The target is a DUF3293 domain-containing protein from Verrucomicrobiaceae, possibly a single domain of it. Its site centers on a stretch of strand, with neighboring helices and loops. The binder is an antibody Fv.

Target: MVIPQEYLTTVFQIPGAFTAFPPSFAIITAWNPMDRPATRRENDLADEALRRSLELRQLPYLRVTGCSPDLSHREPGWGARLSKPEAIRLGKRFGQRAIWWVENDELILVMCEDGNETPLGSFQLRVRRTS

Starting design: VH: EVQLQQSGAELVKPGASVKLSCTASGFSLKRSLMHWVKQRPEQGLEWIGRIIPKISDTKYDPKFQGKATITADTSSNTAYLQLSSLTSEDTAVYYCARDVGKPYWGQGTTLTVSS VL: DIVLTQSQKFMSTSVGDRVSVTCKASQNIYSNLAWYQQKPGQSPKALIYSASNRFSGVPDRFTGSGSGTDFTLTISNVQSEDLAEYFCQQLFSEPYTFGGGTKLEIK

Co-folded model of the target and the binder:
Amino acid sequence: MVIPQEYLTTVFQIPGAFTAFPPSFAIITAWNPMDRPATRRENDLADEALRRSLELRQLPYLRVTGCSPDLSHREPGWGARLSKPEAIRLGKRFGQRAIWWVENDELILVMCEDGNETPLGSFQLRVRRTS
Amino acid sequence: EVQLQQSGAELVKPGASVKLSCTASGFSLKRSLMHWVKQRPEQGLEWIGRIIPKISDTKYDPKFQGKATITADTSSNTAYLQLSSLTSEDTAVYYCARDVGKPYWGQGTTLTVSS
Amino acid sequence: DIVLTQSQKFMSTSVGDRVSVTCKASQNIYSNLAWYQQKPGQSPKALIYSASNRFSGVPDRFTGSGSGTDFTLTISNVQSEDLAEYFCQQLFSEPYTFGGGTKLEIK
């Protein structure tokens, strides 16, 4: 279906000290389910619930925040060493239309409903370190 | 092995159009994002735009709106740059480039616009 | 558009020397800067991404530094094969503009 332009231009804020990424991983947010703005409180609660789900799976994870290119609009999320099917299931659980998949620097937008993949080029070139 | 093979040099008259090609091997264009860049000796490198071939989504530098059209054919693994209403300002070397992993640039296509 | 200024158009150095190429952005681009090398008659080759990270196969003598608006490519122990033009490119926002280039001559 039609992919919102915001998905095509997303950049990712990552903690400045983190320099190594595994060969494959997922990026998932719990903010703004179904692309509808939620309150800050609702988003923070969903974000913590997502973090707890990752913690219970005993998987490595870190803060990854999806942003507009100018960094003015942010959706906090998590990078995690999930399989792609697990990432899709988790994205669906949190009402997300899509998750991000990264494989050997290839950034892929994955639609949760049908698994449709849209490659977006280099993940590394979309990384923004804030120090 | 990743390669981007660009079409050969072109000599064209002002006012004409030209379509330059960039054929990928060693990877699928359907899984890529491709850029086009113009180079003139005195003006340096200028980013023209990019395409996401799977969905035919394009973005252009405003300076090239109406001048350049970027397309791709995923079945032939080839990206294209069409330049219209050619003038001497369009005389340049044109590069295609992939940005996944280590960026790879094609060898360039020299376009000469001369009456 | 974000303007990248490479204030030195030409630089001359000798084998074994250390040289620094500068690039200044017209606004904060954080660390979203790449460096390219273009040898005479060749297409550009990527050296550095995200201001300071070398691409695989790039010799250790190439070092990128800086953030915000001021960036530097340093070539230590310059070799004869480093004769090239060096360009910066910002990847913060489209259009992804380039610096004007710095031609390095080796004496």
């Amino acid at each position: 279906m039609v992919i919102p332009q915001e998905y095509l231009t997303t950049v990712f804020q990552i903690p400045g000290a983190f320099t190594a990424f595994p060969p494959s991983f997922a990026i998932i947010t719990a903010w703004n389910p179904m692309d509808r703005p939620a309150t800050r409180r609702e988003n923070d609660l969903a974000d913590e619930a997502l973090r707890r789900s990752l913690e219970l799976r005993q998987l490595p994870y870190l803060r990854v925040t999806g942003c507009s290119p100018d960094l003015s609009h942010r959706e906090p999320g998590w990078g995690a060493r999930l399989s792609k099917p697990e990432a899709i299931r988790l994205g669906k659980r949190f009402g997300q239309r899509a998750i991000w998949w990264v494989e050997n620097d290839e950034l892929i937008l994955v639609m949760c409903e049908d698994g449709n993949e849209t490659p977006l080029g280099s993940f590394q070139l979309r990384v923004r370190r804030t120090s | 092995e990743v390669q981007l093979q660009q079409s050969g040099a072109e000599l064209v008259k002002p006012g004409a159009s030209v379509k330059l090609s960039c054929t990928a091997s060693g990877f699928s264009l359907k899984r890529s994002l491709m850029h086009w860049v113009k180079q003139r000796p005195e003006q340096g490198l200028e980013w023209i735009g990019r395409i996401i071939p799977k969905i035919s989504d394009t973005k252009y530098d405003p300076k090239f709106q109406g001048k350049a059209t970027i397309t791709a054919d995923t079945s032939s693994n080839t990206a294209y740059l069409q330049l219209s209403s050619l003038t001497s300002e369009d005389t340049a070397v044109y590069y295609c480039a992939r940005d996944v992993g280590k960026p790879y640039w094609g060898q360039g296509t020299t376009l000469t616009v001369s009456s | 558009d974000i303007v990248l200024t490479q204030s030195q158009k030409f630089m001359s150095t000798s084998v074994g020397d250390r040289v620094s190429v500068t690039c200044k952005a017209s606004q904060n681009i954080y660390s979203n800067l790449a460096w390219y090398q273009q040898k005479p008659g060749q297409s550009p080759k990527a050296l550095i991404y995200s201001a300071s990270n070398r691409f695989s196969g790039v010799p250790d003598r190439f070092t990128g530094s800086g953030s915000g608006t001021d960036f530097t490519l340093t070539i230590s122990n310059v070799q004869s094969e480093d004769l090239a033009e060096y360009f910066c490119q910002q990847l913060f926002s489209e259009p992804y503009t380039f610096g004007g280039g710095t031609k390095l001559e080796i004496k």

H: and L: mark the binder's heavy and light chains, each numbered sequentially; unprefixed residues belong to the target. All structures and binding outcomes here are computed, not measured. Each trial edits the best design so far and is compared with it.

Problem: What does H:I52V do in CDR-H2?

Solution: It is predicted to be severely damaging. H:I52 lies lightly against L8, T118, P119 and L120; with valine, the complex cannot be modelled reliably. The extra carbon may help fill this largely nonpolar patch.

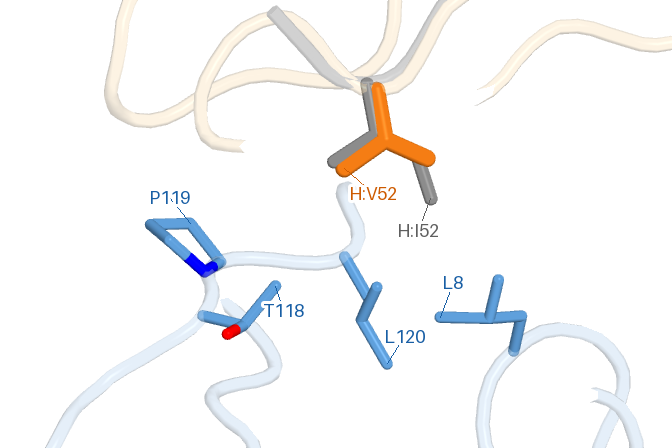
H:I52V beside L8, T118, P119 and L120, with the old side chain gray, the new one orange and target residues blue. Throughout, dashed lines are the polar contacts of just the one model drawn; some don't hold up in repeat predictions, and the text doesn't count them.

Problem: How does H:K30A fare in CDR-H1?

Solution: The prediction is severely damaging. H:K30 only grazes P119, yet the alanine variant has no dependable binding arrangement. So faint a contact does not explain the loss.

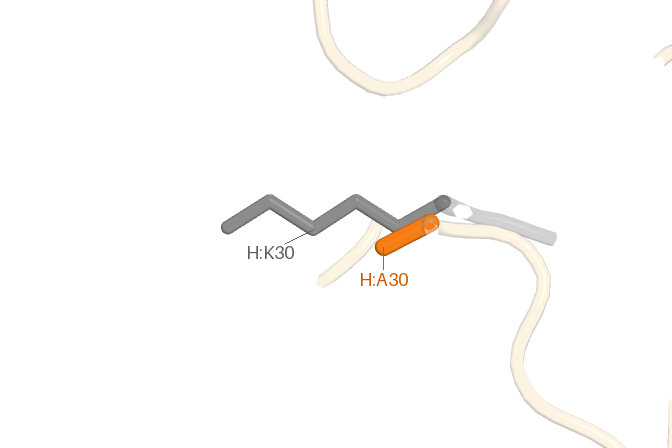
H:K30A, with no target residue near enough to draw.

Problem: What follows from H:D57N + L:Y30G, in CDR-H2 and CDR-L1?

Solution: The pair is predicted to be advantageous and is carried forward. H:N57, now neutral, still rests against L8 but lacks the aspartate's hydrogen bond to Q5 in this model. Glycine gives up the contact of L:Y30 with L71. Elsewhere, the L:F92 backbone gains a hydrogen bond to R128, while L:Y49 loses its bond to Q124 and CDR-H3 loses some packing. Neither edit can be credited alone.

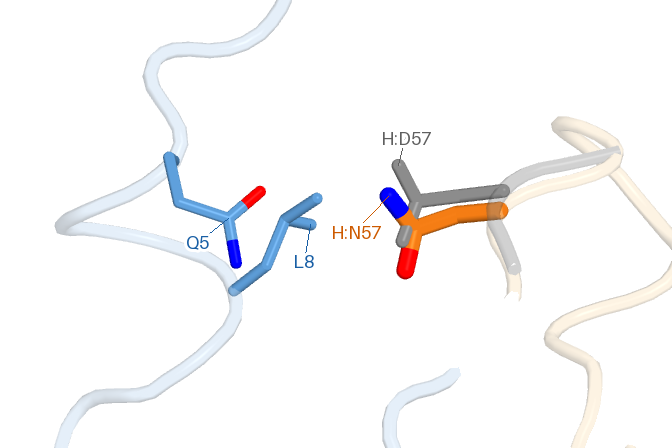
H:D57N beside Q5 and L8.

Problem: What about H:I55R + L:L91A, in CDR-H2 and CDR-L3?

Solution: Together they are predicted to be severely damaging. H:I55 nestles against L8 and T118, and L:L91 against L125; the variant yields no trustworthy complex. Adding charge at one greasy contact or shrinking the other could be responsible.

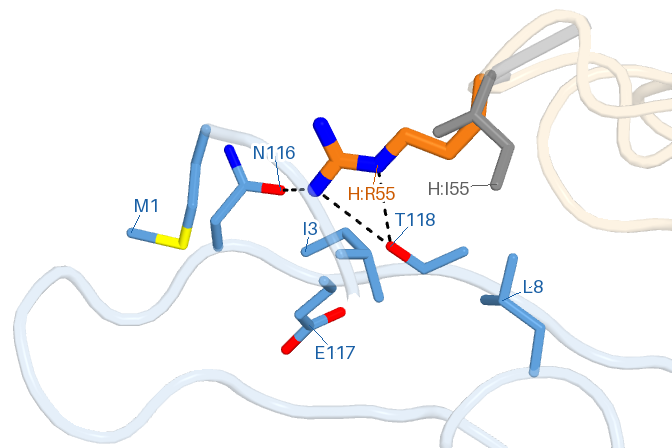
H:I55R near I3, L8, E117 and T118.

Problem: How does CDR-H1 take H:R31F + H:L33G?

Solution: This combination is predicted to be highly damaging. H:R31 forms a salt bridge with E117, and H:L33 covers L120 and G121. Phenylalanine has no charge and glycine no side chain, so either may explain why the variant cannot be placed with confidence.

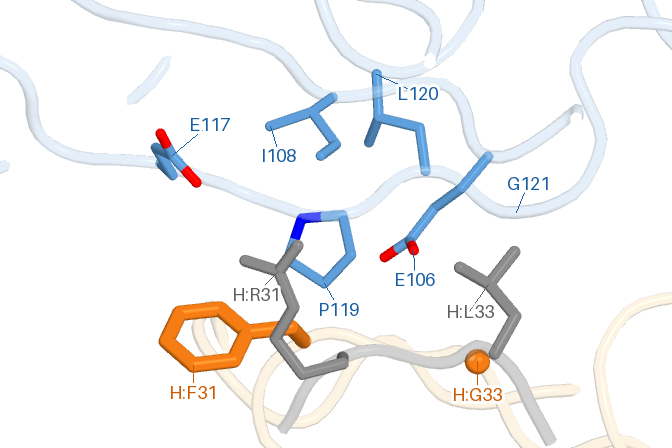
H:R31F + H:L33G, overlaid on the earlier design's pose, near E106, E117, L120 and G121.

Problem: What is the effect of H:K30S in CDR-H1?

Solution: Serine is predicted to be damaging. Like lysine, it just brushes P119. H:V100 gains contact with G121, but H:K54 loses its hydrogen bond to N116. Since alanine also fares poorly, lysine's length or charge may support the interface indirectly.

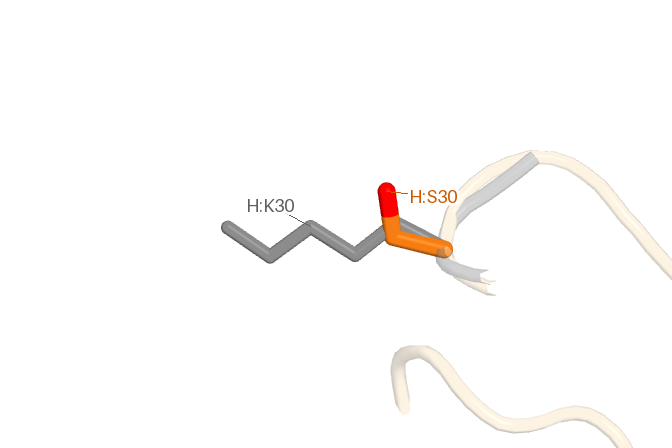
H:K30S, with no target residue within drawing range.

Problem: What happens with H:V100P in CDR-H3?

Solution: Proline is predicted to be advantageous and joins the best design so far. Valine skims E106 and proline skims L125, but neighboring H:D99 gains a hydrogen bond to the S122 backbone. Proline's ring restricts the backbone and may hold the loop in a shape suited to that bond.

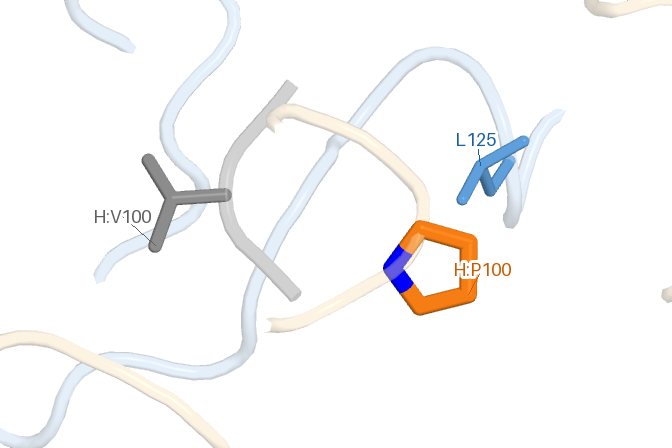
H:V100P near L125, with the old binder overlaid on the new pose.

Problem: What comes of H:R50G + L:N32Y, in CDR-H2 and CDR-L1?

Solution: The predicted effect is severely damaging. Glycine removes the faint contact of H:R50 with Q5. L:N32 hydrogen-bonds to R128, whereas tyrosine bonds to the Q124 and V127 backbones and leans on L125. H:K102 gains a salt bridge with D105, but H:D99 loses its S122 bond. The new contacts apparently fail to compensate, and either edit could be at fault.

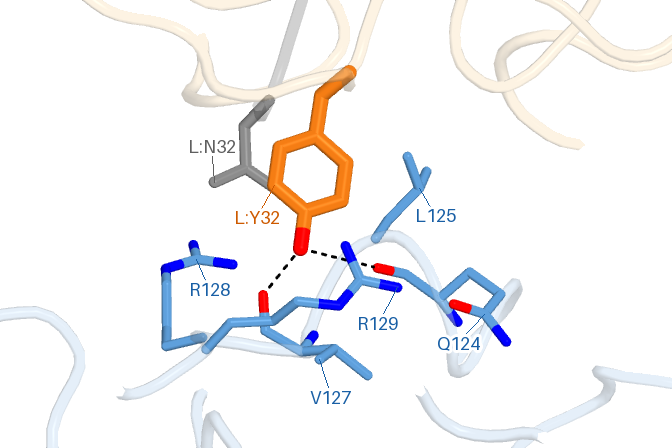
L:N32Y beside Q124, L125, V127 and R128.

Problem: How does H:K54Q perform in CDR-H2?

Solution: It is predicted to be damaging. H:K54 hydrogen-bonds to N116 and the E117 backbone while lying against P119. Glutamine keeps only the P119 contact, though H:R31 gains a salt bridge with E117. Lysine's reach and charged tip probably suit these acceptors better.

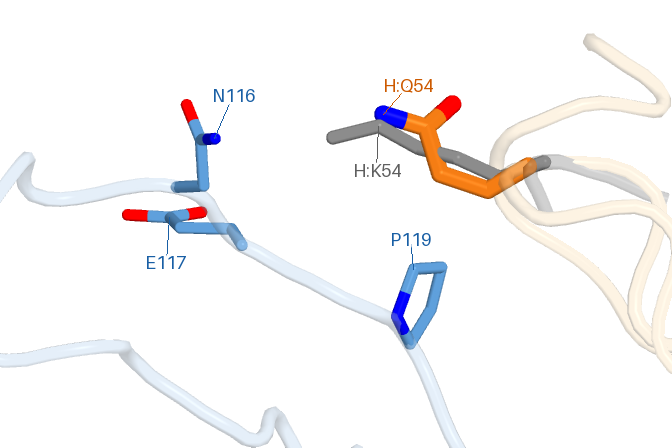
H:K54Q beside N116, E117 and P119.

Problem: What does H:D99S do in CDR-H3?

Solution: This edit is predicted to be damaging. Aspartate's bond to the S122 backbone disappears, and the shorter serine makes no lasting contact. H:P100 settles against E106, G121 and S122, evidently without making up the loss, and H:N57 loses a Q5 hydrogen bond present in the best design so far.

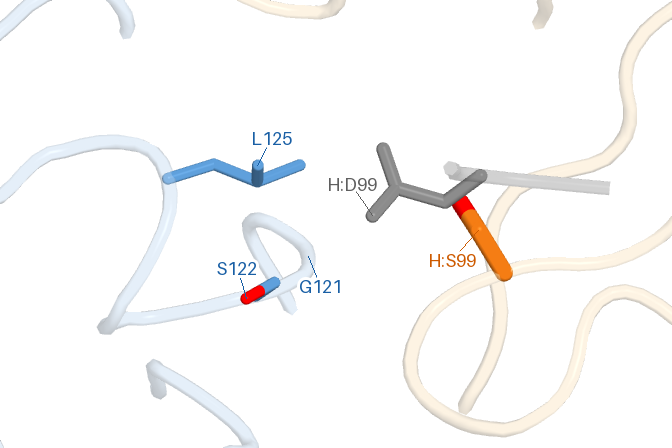
H:D99S near G121, S122 and L125.

Problem: How does H:I55H fare in CDR-H2?

Solution: Histidine is predicted to be severely damaging. Isoleucine fits against I3, L8 and T118. Histidine keeps T118, adding hydrogen bonds to it and the E117 backbone, but abandons I3 and L8; H:N57 also loses Q5 and L8. Together with the arginine trial, this suggests that the position needs nonpolar packing.

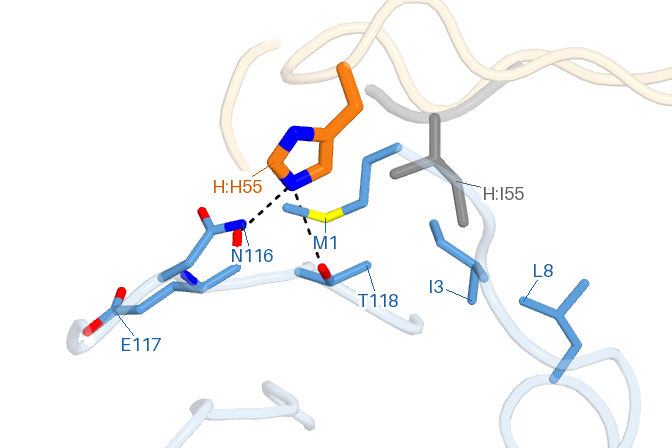
H:I55H near I3, L8, E117 and T118.

Problem: What follows from H:K54Y + L:L91Y, in CDR-H2 and CDR-L3?

Solution: These edits are predicted to be highly damaging. H:Y54 lies against T118 and P119 but, like glutamine, lacks lysine's bonds to N116 and E117. L:Y91 retains the L125 contact and adds a backbone hydrogen bond to R128. Losing lysine plausibly contributes, although the light-chain edit's share is unknown.

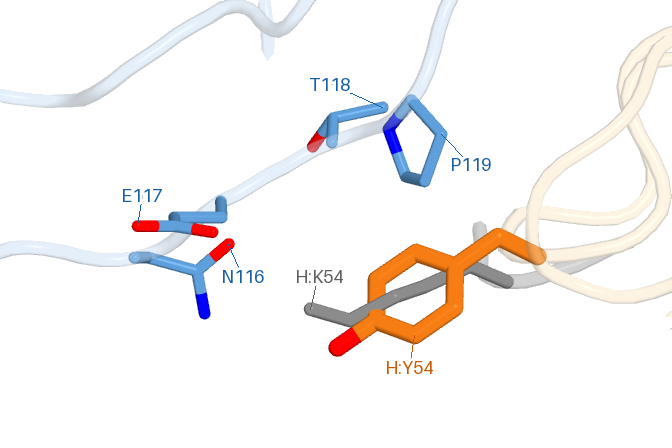
H:K54Y beside N116, E117, T118 and P119.

Problem: How does CDR-H3 respond to H:P100N + H:G101Y?

Solution: The change is predicted to be severely damaging. Light contacts shift from L125 to E106 and S122 at H:100, and tyrosine meets D105 where glycine grazed S122 and L125. The H:D99 bond to S122 and the H:N57 bond to Q5 vanish. Proline and glycine have distinctive backbone preferences, so replacing either may reshape the loop.

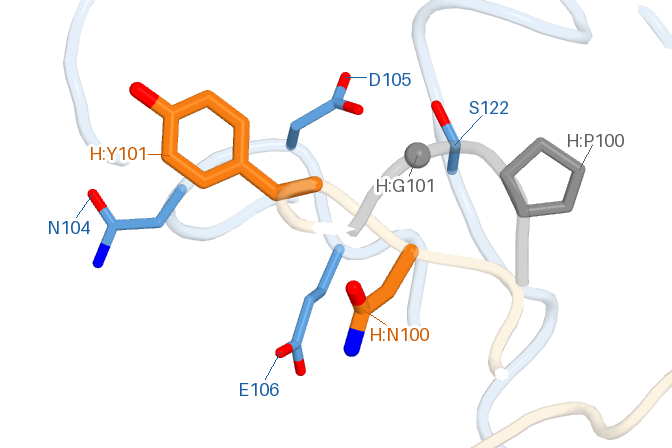
H:P100N + H:G101Y near D105, E106 and S122, with the old binder overlaid on the new pose.

Problem: What is the effect of H:L33W in CDR-H1?

Solution: Tryptophan is predicted to be highly damaging. It preserves leucine's contact with L120 and adds a hydrogen bond to the P119 backbone, but H:K54 loses its bond to N116 and H:N57 its bond to Q5. The bulky ring may nudge CDR-H2 out of position.

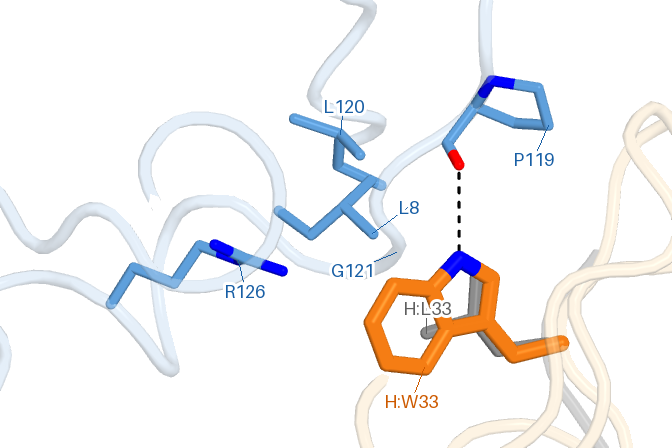
H:L33W near L8, P119, L120 and G121.

Problem: What happens with H:D99Q in CDR-H3?

Solution: Glutamine is predicted to be damaging. It loses the S122 backbone bond and merely brushes L125, while H:P100 gains contact with G121 and S122. As neither shorter serine nor longer glutamine keeps the bond, aspartate's length and charge seem well matched here.

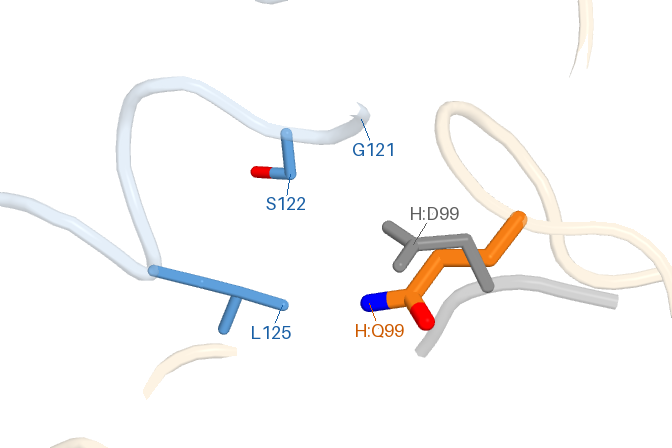
H:D99Q near G121, S122 and L125.

The best design overall carries H:D57N + L:Y30G + H:V100P. Its interface is modelled with confidence, and it is predicted to bind far better than the start.

Final design: VH: EVQLQQSGAELVKPGASVKLSCTASGFSLKRSLMHWVKQRPEQGLEWIGRIIPKISNTKYDPKFQGKATITADTSSNTAYLQLSSLTSEDTAVYYCARDPGKPYWGQGTTLTVSS VL: DIVLTQSQKFMSTSVGDRVSVTCKASQNIGSNLAWYQQKPGQSPKALIYSASNRFSGVPDRFTGSGSGTDFTLTISNVQSEDLAEYFCQQLFSEPYTFGGGTKLEIK

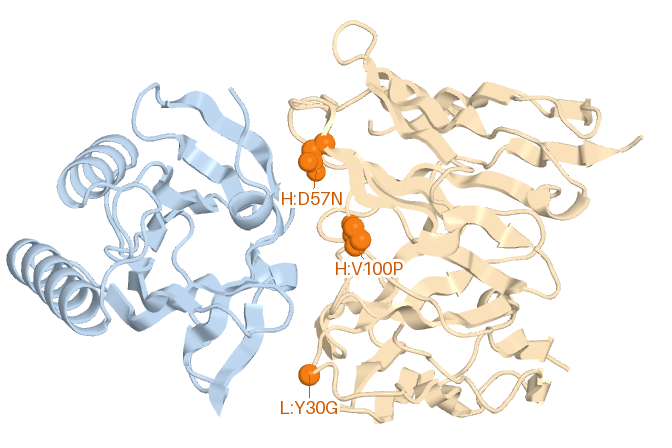
The final complex, with the target pale blue, the binder pale orange and side chains differing from the start as orange spheres.

For this target, the predictions favor aliphatic side chains on its nonpolar patches: H:I55 against I3, L8 and T118, H:I52 alongside, and H:L33 against L120. They favor lysine at H:54 for N116 and the E117 backbone, and aspartate at H:99 for the S122 backbone, followed by proline. H:K30 is worth keeping despite its scant contact. The final model also pairs H:R31 and H:K102 with acidic E106, H:N57 with Q5 and L8, L:L91 with L125, and L:N32 and L:F92 with R128, though no trial isolates these positions.

The predictions argue against shortening H:30 or H:52, putting polar groups at H:55 or a large ring at H:33, and trading the hydrogen bonds of H:54 or H:99 for contacts elsewhere.